Questions and answers on a 76-residue minibinder for a Daldinia protein

The target is an RlpA-like double-psi beta-barrel domain-containing protein from Daldinia, possibly shown here as just one domain of it.

Target sequence: MVSFTKTIAVLSFVVQYAVAFSGDLTYYTPGLGSCGETNSETDMIVALSPVQFTTDSQACGKKIQIHMGNATAIATIVDKCPGCSDNSIDVSPAVFKSLAPLTVGRAKIEWDYAT

Starting binder sequence: SLEEMERLQQRLQEMIQPKEERFKQQYQQRQQQGQQQGEPPPMSPEEREASRRLNQLDGMLNLVERAMEEYRRQHQ

Modelled complex:
């Protein structure tokens, strides 16, 4: 007897609408970037892959939220990362330090556009 | 003048195009290597420096294009 059909309805729910991007987090030394802004290591900023810029040609100036475990950070898109994988991001040292020690160098994170 | 800005735009595009093409080819090679061995390897120090130089040129081009758009807006 299938008396628990309400559980099946939950299985049809796909999280794809709310799924964050998953990728690597690295950091770089900012300067004059692709969005035409000059930034420093202390600004909360991020560079996205070329694929992300192709997907959203208005990416410059938008904010993203980055998750690493329980740690979070918000960063402004100011640059392109020509060598990044599709969902990997390259941030200022200030953003990286808010999530992990710089000696970690590269970490797995999730991110999405902030509201 | 608009003519000078257009000349600068052209020069920047000529400098940018071959560098972008090289990165595109390198990215494709890393993706093929990564799919055979899992996640693609991180950028080398040489690739990071080249990326930084390309971004500076892109930024200059962005600034020139914004200046040209402002000029056209003021003279319509």
């Amino acid at each position: 007897m299938v008396s628990f059909t309400k559980t099946i309805a939950v299985l049809s729910f796909v999280v794809q609408y709310a799924v964050a991007f998953s990728g690597d987090l690295t950091y770089y030394t900012p300067g004059l970037g692709s969005c035409g802004e000059t930034n420093s290591e202390t600004d909360m900023i991020v560079a996205l892959s070329p694929v992300q810029f192709t997907t959203d040609s208005q990416a410059c100036g938008k904010k993203i939220q980055i998750h690493m475990g329980n740690a979070t950070a918000i960063a402004t898109i100011v640059d392109k990362c020509p060598g990044c994988s599709d969902n990997s991001i390259d941030v200022s040292p200030a953003v990286f330090k808010s999530l992990a020690p710089l000696t970690v160098g590269r970490a797995k994170i999730e991110w999405d556009y902030a509201t | 003048s608009l003519e000078e800005m257009e000349r600068l735009q052209q020069r920047l595009q000529e400098m940018i195009q071959p560098k972008e093409e090289r990165f595109k080819q390198q990215y494709q090679q890393r993706q093929q290597q990564g799919q055979q061995q899992g996640e693609p390897p991180p950028m080398s120090p040489e690739e990071r420096e080249a990326s930084r130089r390309l971004n500076q040129l892109d930024g200059m081009l962005n600034l020139v294009e914004r200046a040209m758009e402002e000029y056209r807006r003021q003279h319509q």

Every structure and every change in binding described here comes from a structure prediction model's view of the interface; nothing has been measured in the lab.

What verdict would you give P40E, S51I and D58E, made together on the starting design, for binding the target? In the binder's loop, Pro40 only brushes target Ser85. In helix 2, Ser51 packs against target Pro82, while Asp58 packs on target Ser34 and forms a salt bridge with target Lys80.

Result: Favourable; binding is predicted to go up, by a clear but not dramatic margin, and this mutant becomes the running best. Glu40 now forms a salt bridge with target Arg106 and hydrogen bonds with target Ser85 and Ser88, though it also sits near the like charge of target Asp24. Ile51 still packs on Pro82, where binder Leu54 no longer does. Glu58 keeps the salt bridge to Lys80 and adds a hydrogen bond to Ser34. A negative side chain at 40 suits the positive Arg106, which probably helps, but the three mutations are not separated.

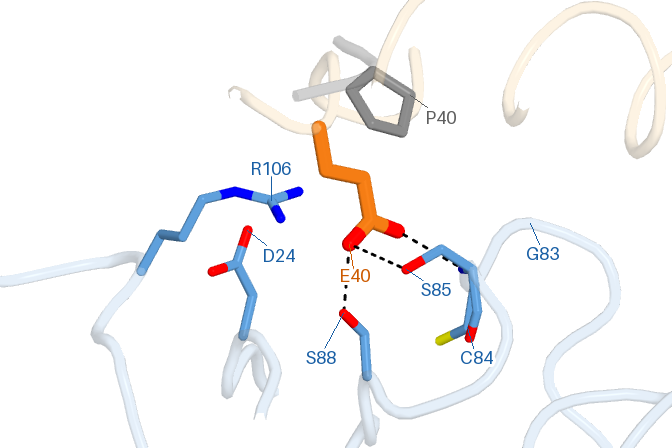
P40E in close-up, with the old side chain in gray, the new one in orange and target residues in blue, including Asp24, Ser85, Ser88 and Arg106. Only one of the repeated predictions is pictured each time, with dashes for its possible hydrogen bonds; the text follows the consensus of the predictions, so the two can differ.

How would you characterise the impact of Q13V plus N62V on the bound state? Gln13, in helix 1, has no steady contact with the target. Asn62, in helix 2, packs against target Cys35 and Gly36.

Result: The bound state is predicted to be strongly destabilised, and the running best stays. Val62 still packs on Cys35 and Gly36, and Val13 touches nothing steadily. The losses lie elsewhere: binder Arg48 gives up its salt bridge with target Asp90 and its hydrogen bond to the backbone of target Tyr27, and binder Phe23 moves from target Pro82 to Pro50. Losing the charge pair at Arg48 is a likely part of the cost.

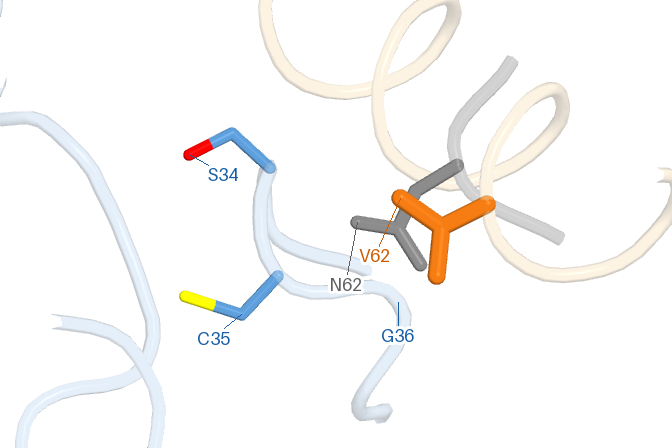
N62V in close-up, beside target Ser34, Cys35 and Gly36.

State how the K24R and N62V substitutions, made together on the running best, alter the interaction between the binder and the target. Lys24, in helix 1, has no steady target contact; Asn62 again packs on target Cys35 and Gly36.

Result: The interaction is predicted to be greatly diminished, so the running best is unchanged. The model finds no binding position it trusts, and new contacts cannot be read. Lysine to arginine keeps the positive charge, and the earlier contacts do not explain so large a drop.

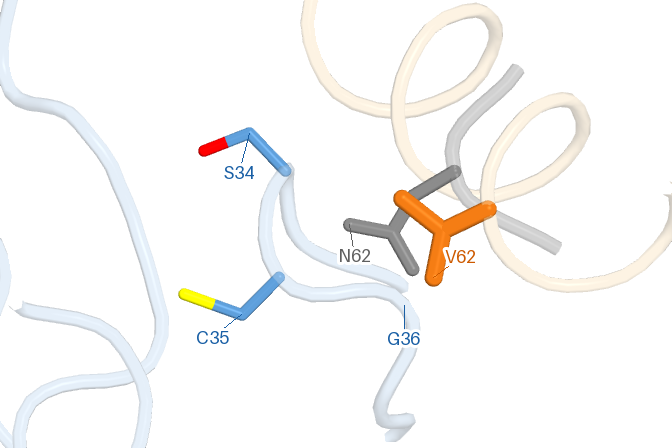
N62V in close-up, with target Ser34, Cys35 and Gly36 drawn.

What verdict would you give E20H, Y27N and I51L for binding the target? Glu20 and Tyr27 are in helix 1: the first grazes target Lys80, the second packs on target Ser85 and hydrogen bonds with target Asp86. Ile51, in helix 2, packs on target Pro82.

Result: Unfavourable; binding is predicted to go down sharply, and the running best holds. No reliable pose emerges. Asparagine lacks tyrosine's aromatic ring, so lost packing at 27 may contribute, though the other two mutations could share the blame.

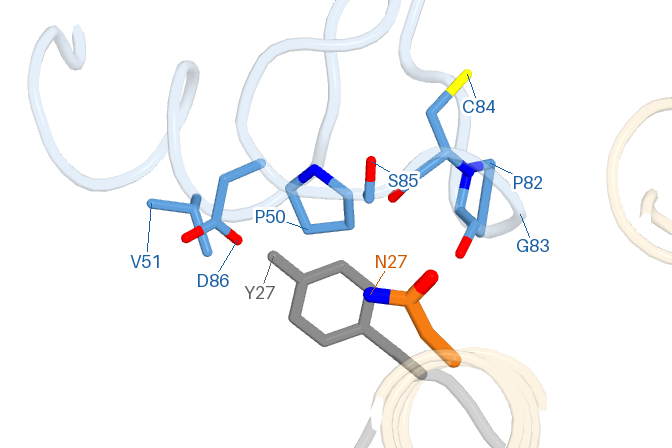
Y27N in close-up, laid onto the earlier design's pose near target Pro82, Ser85 and Asp86.

How would you characterise the impact of N55Q, M60K and R66S on the bound state? All three positions are in helix 2. Asn55 hydrogen bonds with target Ser34 and Asp79 and with the backbone of target Lys80; Met60 lightly touches target Leu32; Arg66 forms a salt bridge with target Glu37.

Result: The bound state is predicted to be heavily destabilised, and the running best stays in place. The mutant has no dependable modelled pose. Serine carries no charge to pair with Glu37, which is one plausible cost among three changes.

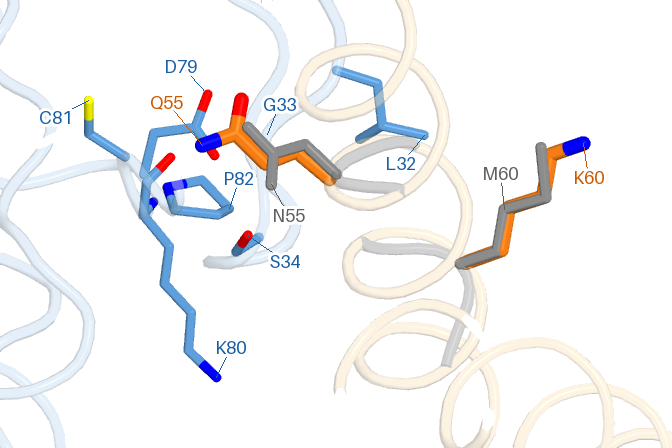
N55Q and M60K in close-up, laid onto the earlier design's pose near target Leu32, Ser34, Asp79 and Lys80.

State how L54T with G59L alters the interaction between the binder and the target. Both sites are in helix 2. Leu54 makes slight contact with target Pro82, and Gly59 lies close to target Leu32, Gly33, Ser34 and Gly36.

Result: The interaction is predicted to be much diminished, and the running best is kept. The model cannot place this mutant with confidence. Leucine is far bulkier than glycine, so crowding at 59 is a reasonable suspicion, but L54T was changed at the same time.

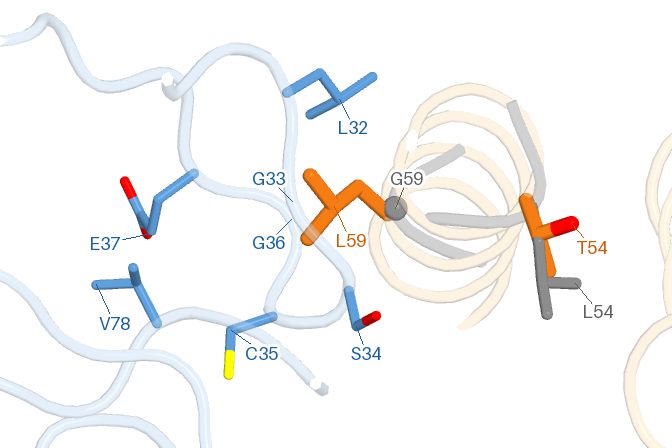
G59L and L54T in close-up, laid onto the earlier design's pose near target Leu32, Gly33, Ser34 and Gly36.

What verdict would you give N55S and R66N for binding the target? In helix 2, Asn55 bonds with target Ser34, Asp79 and the Lys80 backbone, while Arg66 pairs with target Glu37.

Result: Unfavourable; binding is predicted to fall a long way, and the running best remains. The pose is too uncertain to read. Asparagine at 66 is neutral and cannot replace the salt bridge to Glu37, a likely loss, though the change at 55 is not ruled out.

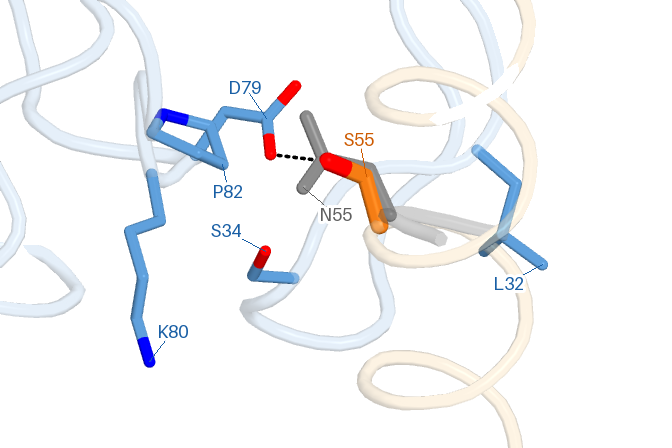
N55S in close-up, with target Ser34, Asp79 and Lys80 among the residues drawn.

How would you characterise the impact of Q31K, M43F and L63M on the bound state? Gln31, in helix 1, skims target Ser85. Met43, in the loop, packs on target Gly83. Leu63, in helix 2, packs on target Gly36.

Result: The bound state is predicted to be destabilised, plainly though less severely than in the mutants just before, and the running best stays. Phe43 gains packing on target Cys81 and Cys84 as well as Gly83, Met63 shifts to target Leu32, and Lys31 still only skims Ser85. Binder Arg66, however, loses its salt bridge with target Glu37, which may outweigh the extra packing.

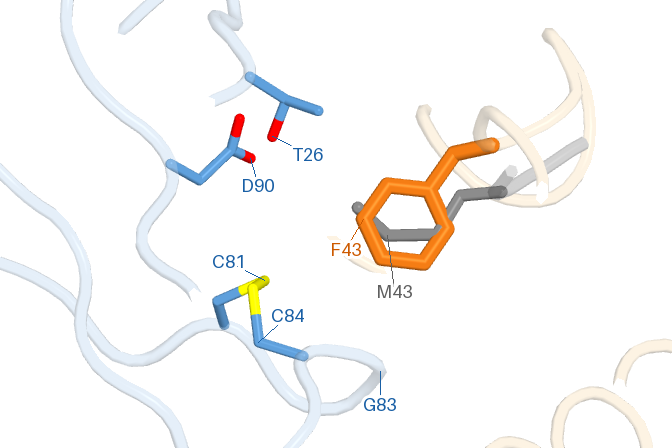
M43F in close-up, with target Cys81, Gly83 and Cys84 among the residues drawn.

State how E40D and E58Q, introduced together, alter the interaction between the binder and the target. Glu40, in the loop, has its salt bridge with target Arg106 and hydrogen bonds with target Ser85 and Ser88; Glu58, in helix 2, pairs with target Lys80 and hydrogen bonds with target Ser34.

Result: The interaction is predicted to be badly diminished, and the running best is not replaced. No trustworthy pose is found. Glutamine has no negative charge to offer Lys80, a probable cost, while aspartate at 40 keeps its charge on a shorter side chain.

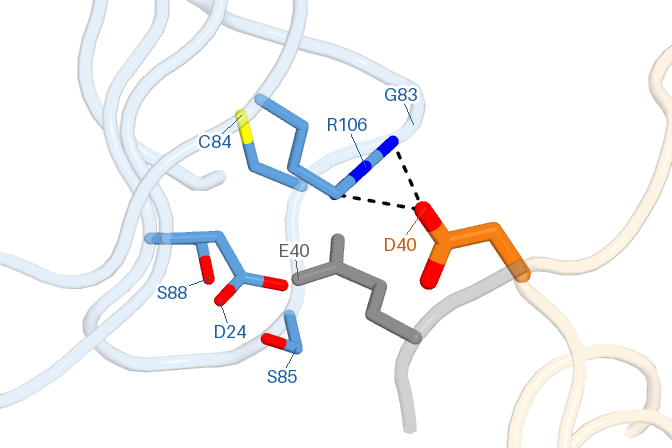
E40D in close-up, with target Asp24, Ser85, Ser88 and Arg106 among the residues drawn.

What verdict would you give Q17L, E40Q and E58H for binding the target? Gln17, in helix 1, has no steady contact. Glu40 and Glu58 hold their salt bridges with target Arg106 and Lys80.

Result: Unfavourable; binding is predicted to drop steeply, and the running best survives. The model offers no firm pose. Neither replacement supplies glutamate's negative charge, so both charge pairs are probably weakened, but the mutations cannot be ranked against each other.

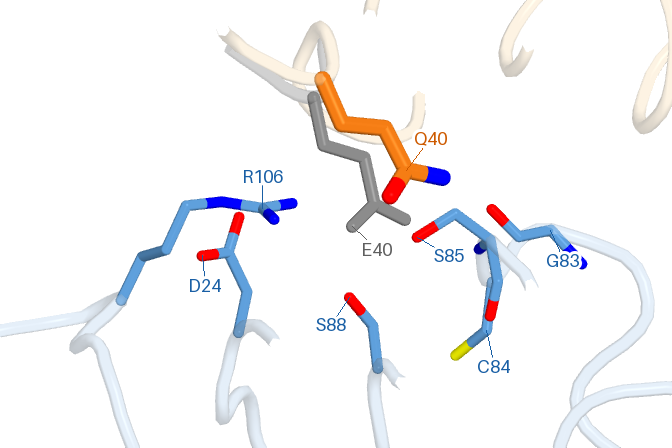
E40Q in close-up, laid onto the earlier design's pose near target Ser85, Ser88 and Arg106.

How would you characterise the impact of R48Y and E58R on the bound state? Both are in helix 2. Arg48 forms a salt bridge with target Asp90 and hydrogen bonds to the backbone of target Tyr27; Glu58 pairs with target Lys80.

Result: The bound state is predicted to be severely destabilised, and the running best stands. Its pose is unresolved. Arginine at 58 would put positive charge near the positive Lys80, which likely repels, while tyrosine at 48 cannot pair with Asp90 as arginine does.

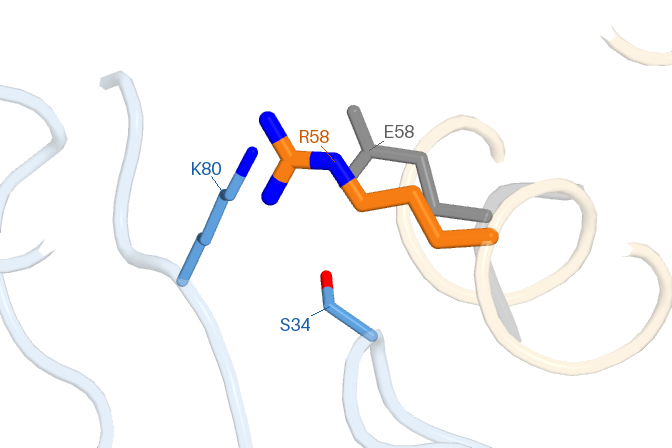
E58R in close-up, laid onto the earlier design's pose near target Ser34 and Lys80.

State how Q17L, E20V and E40L alter the interaction between the binder and the target. In helix 1, Gln17 has no steady contact and Glu20 just reaches target Lys80; in the loop, Glu40 pairs with target Arg106.

Result: The interaction is predicted to be greatly weakened, and the running best carries on. The binding position is again unclear. Leucine at 40 is uncharged and nonpolar, a poor match for Arg106, though the drop belongs to the whole set.

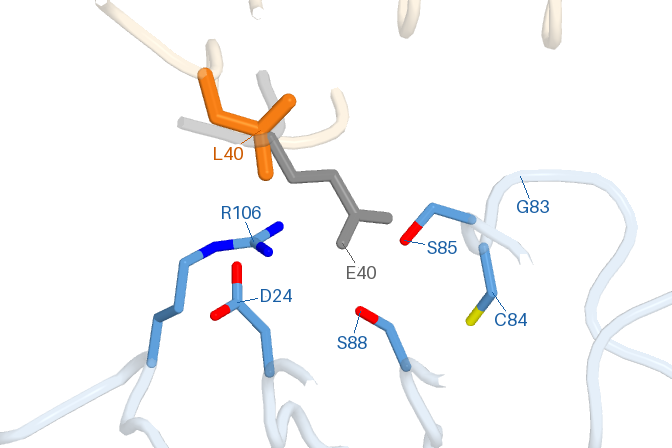
E40L in close-up, laid onto the earlier design's pose near target Ser85, Ser88 and Arg106.

What verdict would you give R48Q, N55D and E58Y for binding the target? These helix 2 residues contact, in turn, target Asp90 and the Tyr27 backbone; target Ser34, Asp79 and the Lys80 backbone; and target Ser34 and Lys80.

Result: Unfavourable; binding is predicted to go down by a large amount, and the running best is untouched. No pose can be relied on. Aspartate at 55 would bring a negative charge near the negative Asp79, and both salt bridges lose their binder partner, so charge is the likely problem.

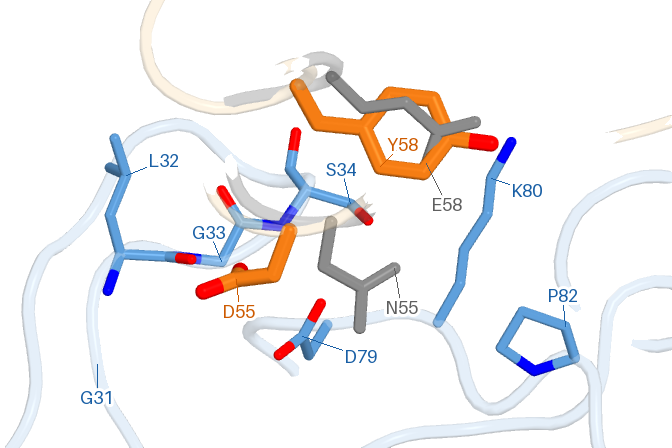
N55D and E58Y in close-up, laid onto the earlier design's pose near target Ser34, Asp79 and Lys80.

How would you characterise the impact of R48H, N62S and L63I on the bound state? In helix 2, Arg48 pairs with target Asp90, Asn62 packs on target Cys35 and Gly36, and Leu63 packs on target Gly36.

Result: The bound state is predicted to be strongly destabilised, and the running best persists. The mutant's pose is not dependable. Histidine is smaller than arginine and usually mostly neutral, so a weaker pairing with Asp90 is the likeliest single factor, not a proven one.

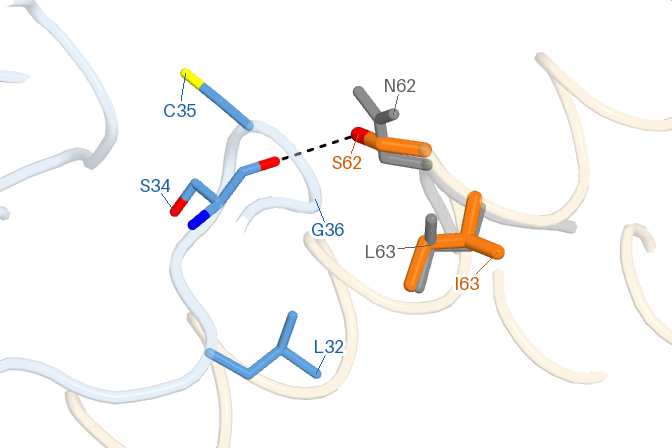
N62S and L63I in close-up, with target Leu32, Ser34, Cys35 and Gly36 drawn.

State how E20Y, P42N and G59V alter the interaction between the binder and the target. Glu20, in helix 1, and Pro42, in the loop, have only marginal contact with target Lys80 and Arg106 respectively. Gly59, in helix 2, lies close to target Leu32, Gly33, Ser34 and Gly36.

Result: The interaction is predicted to be far poorer, and the running best is retained. The model does not commit to a pose. Valine adds bulk where glycine has almost none, so crowding at 59 may be involved.

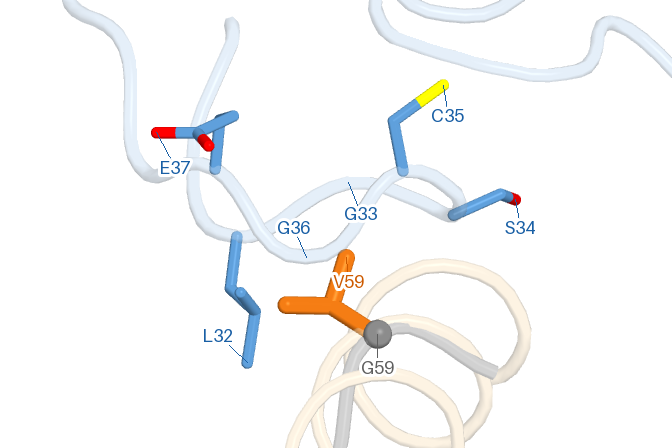
G59V in close-up, laid onto the earlier design's pose near target Leu32, Gly33, Ser34 and Gly36.

What verdict would you give F23Y and E40L for binding the target? Phe23, in helix 1, packs on target Pro82; Glu40, in the loop, pairs with target Arg106.

Result: Unfavourable; binding is predicted to fall heavily, and the running best stays. The binder shifts on the target. Tyr23 packs on target Pro50 instead, Leu40 has no steady contact, and binder Arg48 loses both target Asp90 and the Tyr27 backbone. The loss of charge pairs at 40 and 48 fits the result.

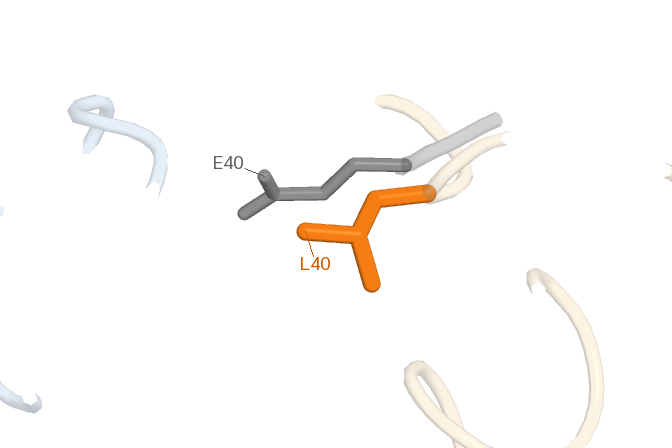
E40L in close-up, with the old binder laid onto the new pose and no target residue close enough to be drawn.

How would you characterise the impact of E40Q and M43Y on the bound state? Both are in the loop: Glu40 holds target Arg106, Ser85 and Ser88, and Met43 packs on target Gly83.

Result: The bound state is predicted to be greatly destabilised, and the running best is still in place. Contacts cannot be read from so uncertain a model. Neutral glutamine cannot keep the salt bridge to Arg106, a likely cost, with tyrosine's effect at 43 unresolved.

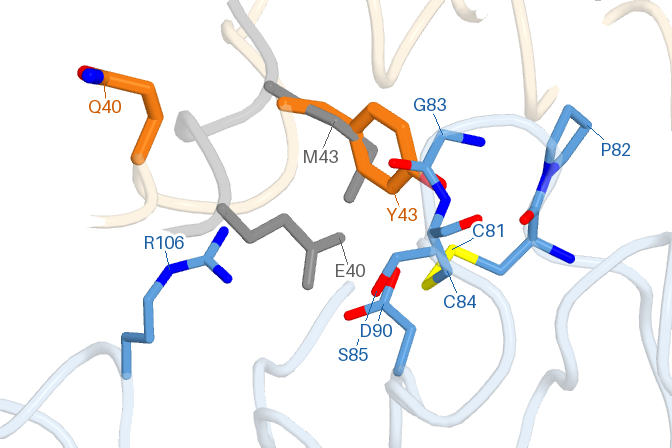
E40Q and M43Y in close-up, laid onto the earlier design's pose near target Gly83, Ser85 and Arg106.

State how F23V and N62V, made together on the running best, alter the interaction between the binder and the target. Phe23, in helix 1, packs on target Pro82; Asn62, in helix 2, packs on target Cys35 and Gly36.

Result: The interaction is predicted to be greatly enhanced, and this mutant becomes the running best. Both valines keep their predecessors' packing partners. Binder Tyr27 gains packing on target Gly83 but loses its hydrogen bond with Asp86, binder Gln56 now packs on target Leu32, and Glu40 loses its hydrogen bonds with Ser85. Nonpolar valine suits packing, but N62V also appeared in two mutants that fared badly, so the contacts do not fully explain the gain.

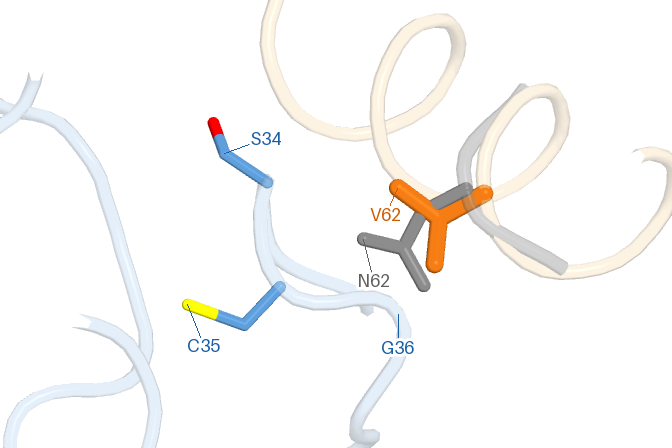
N62V in close-up, beside target Ser34, Cys35 and Gly36.

Which design ends as the overall best? It is this last mutant, carrying P40E, S51I, D58E, F23V and N62V, and it is predicted to bind far better than the starting design.

Final binder sequence: SLEEMERLQQRLQEMIQPKEERVKQQYQQRQQQGQQQGEEPPMSPEEREAIRRLNQLEGMLVLVERAMEEYRRQHQ

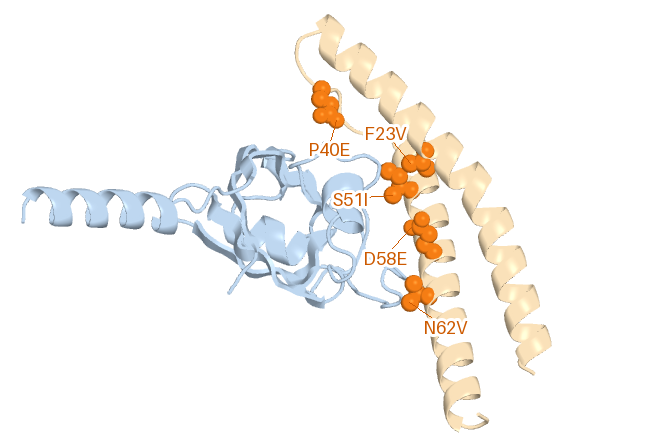
The whole final complex, with the target in pale blue, the binder in pale orange and the side chains that differ from the start shown as orange spheres.

What does this target want from a binder, as far as the predictions go? They favor charge pairs along helix 2: arginine at 48 for target Asp90, glutamate at 58 for target Lys80, and arginine at 66 for target Glu37. Every mutant that replaced one of these in the running best fared much worse, always alongside other changes. Asparagine at 55, which bonds around target Ser34, Asp79 and Lys80, is also best left alone; glutamine, serine and aspartate all came with large predicted losses.

Between these polar contacts, the predictions favor modest nonpolar side chains: valine at 23 and isoleucine at 51 against target Pro82, and valine at 62 against target Cys35 and Gly36. Valine at 62 did well only together with valine at 23, so the pair is safer advice than either alone. Tyrosine at 27 and methionine at 43 pack around target Gly83, and no replacement tried at either improved the prediction.

Glutamate at 40 arrived with a gain, and aspartate, glutamine and leucine there all came with large losses. Its role is less certain in the final model, where its hydrogen bonds with target Ser85 are gone and it still sits near the like charge of target Asp24. What to avoid, on this evidence, is neutralising or reversing the helix 2 charges, and adding bulk at Gly59, where both leucine and valine appeared in mutants that fell sharply. Because most mutations were tested in groups, these remain leanings rather than rules.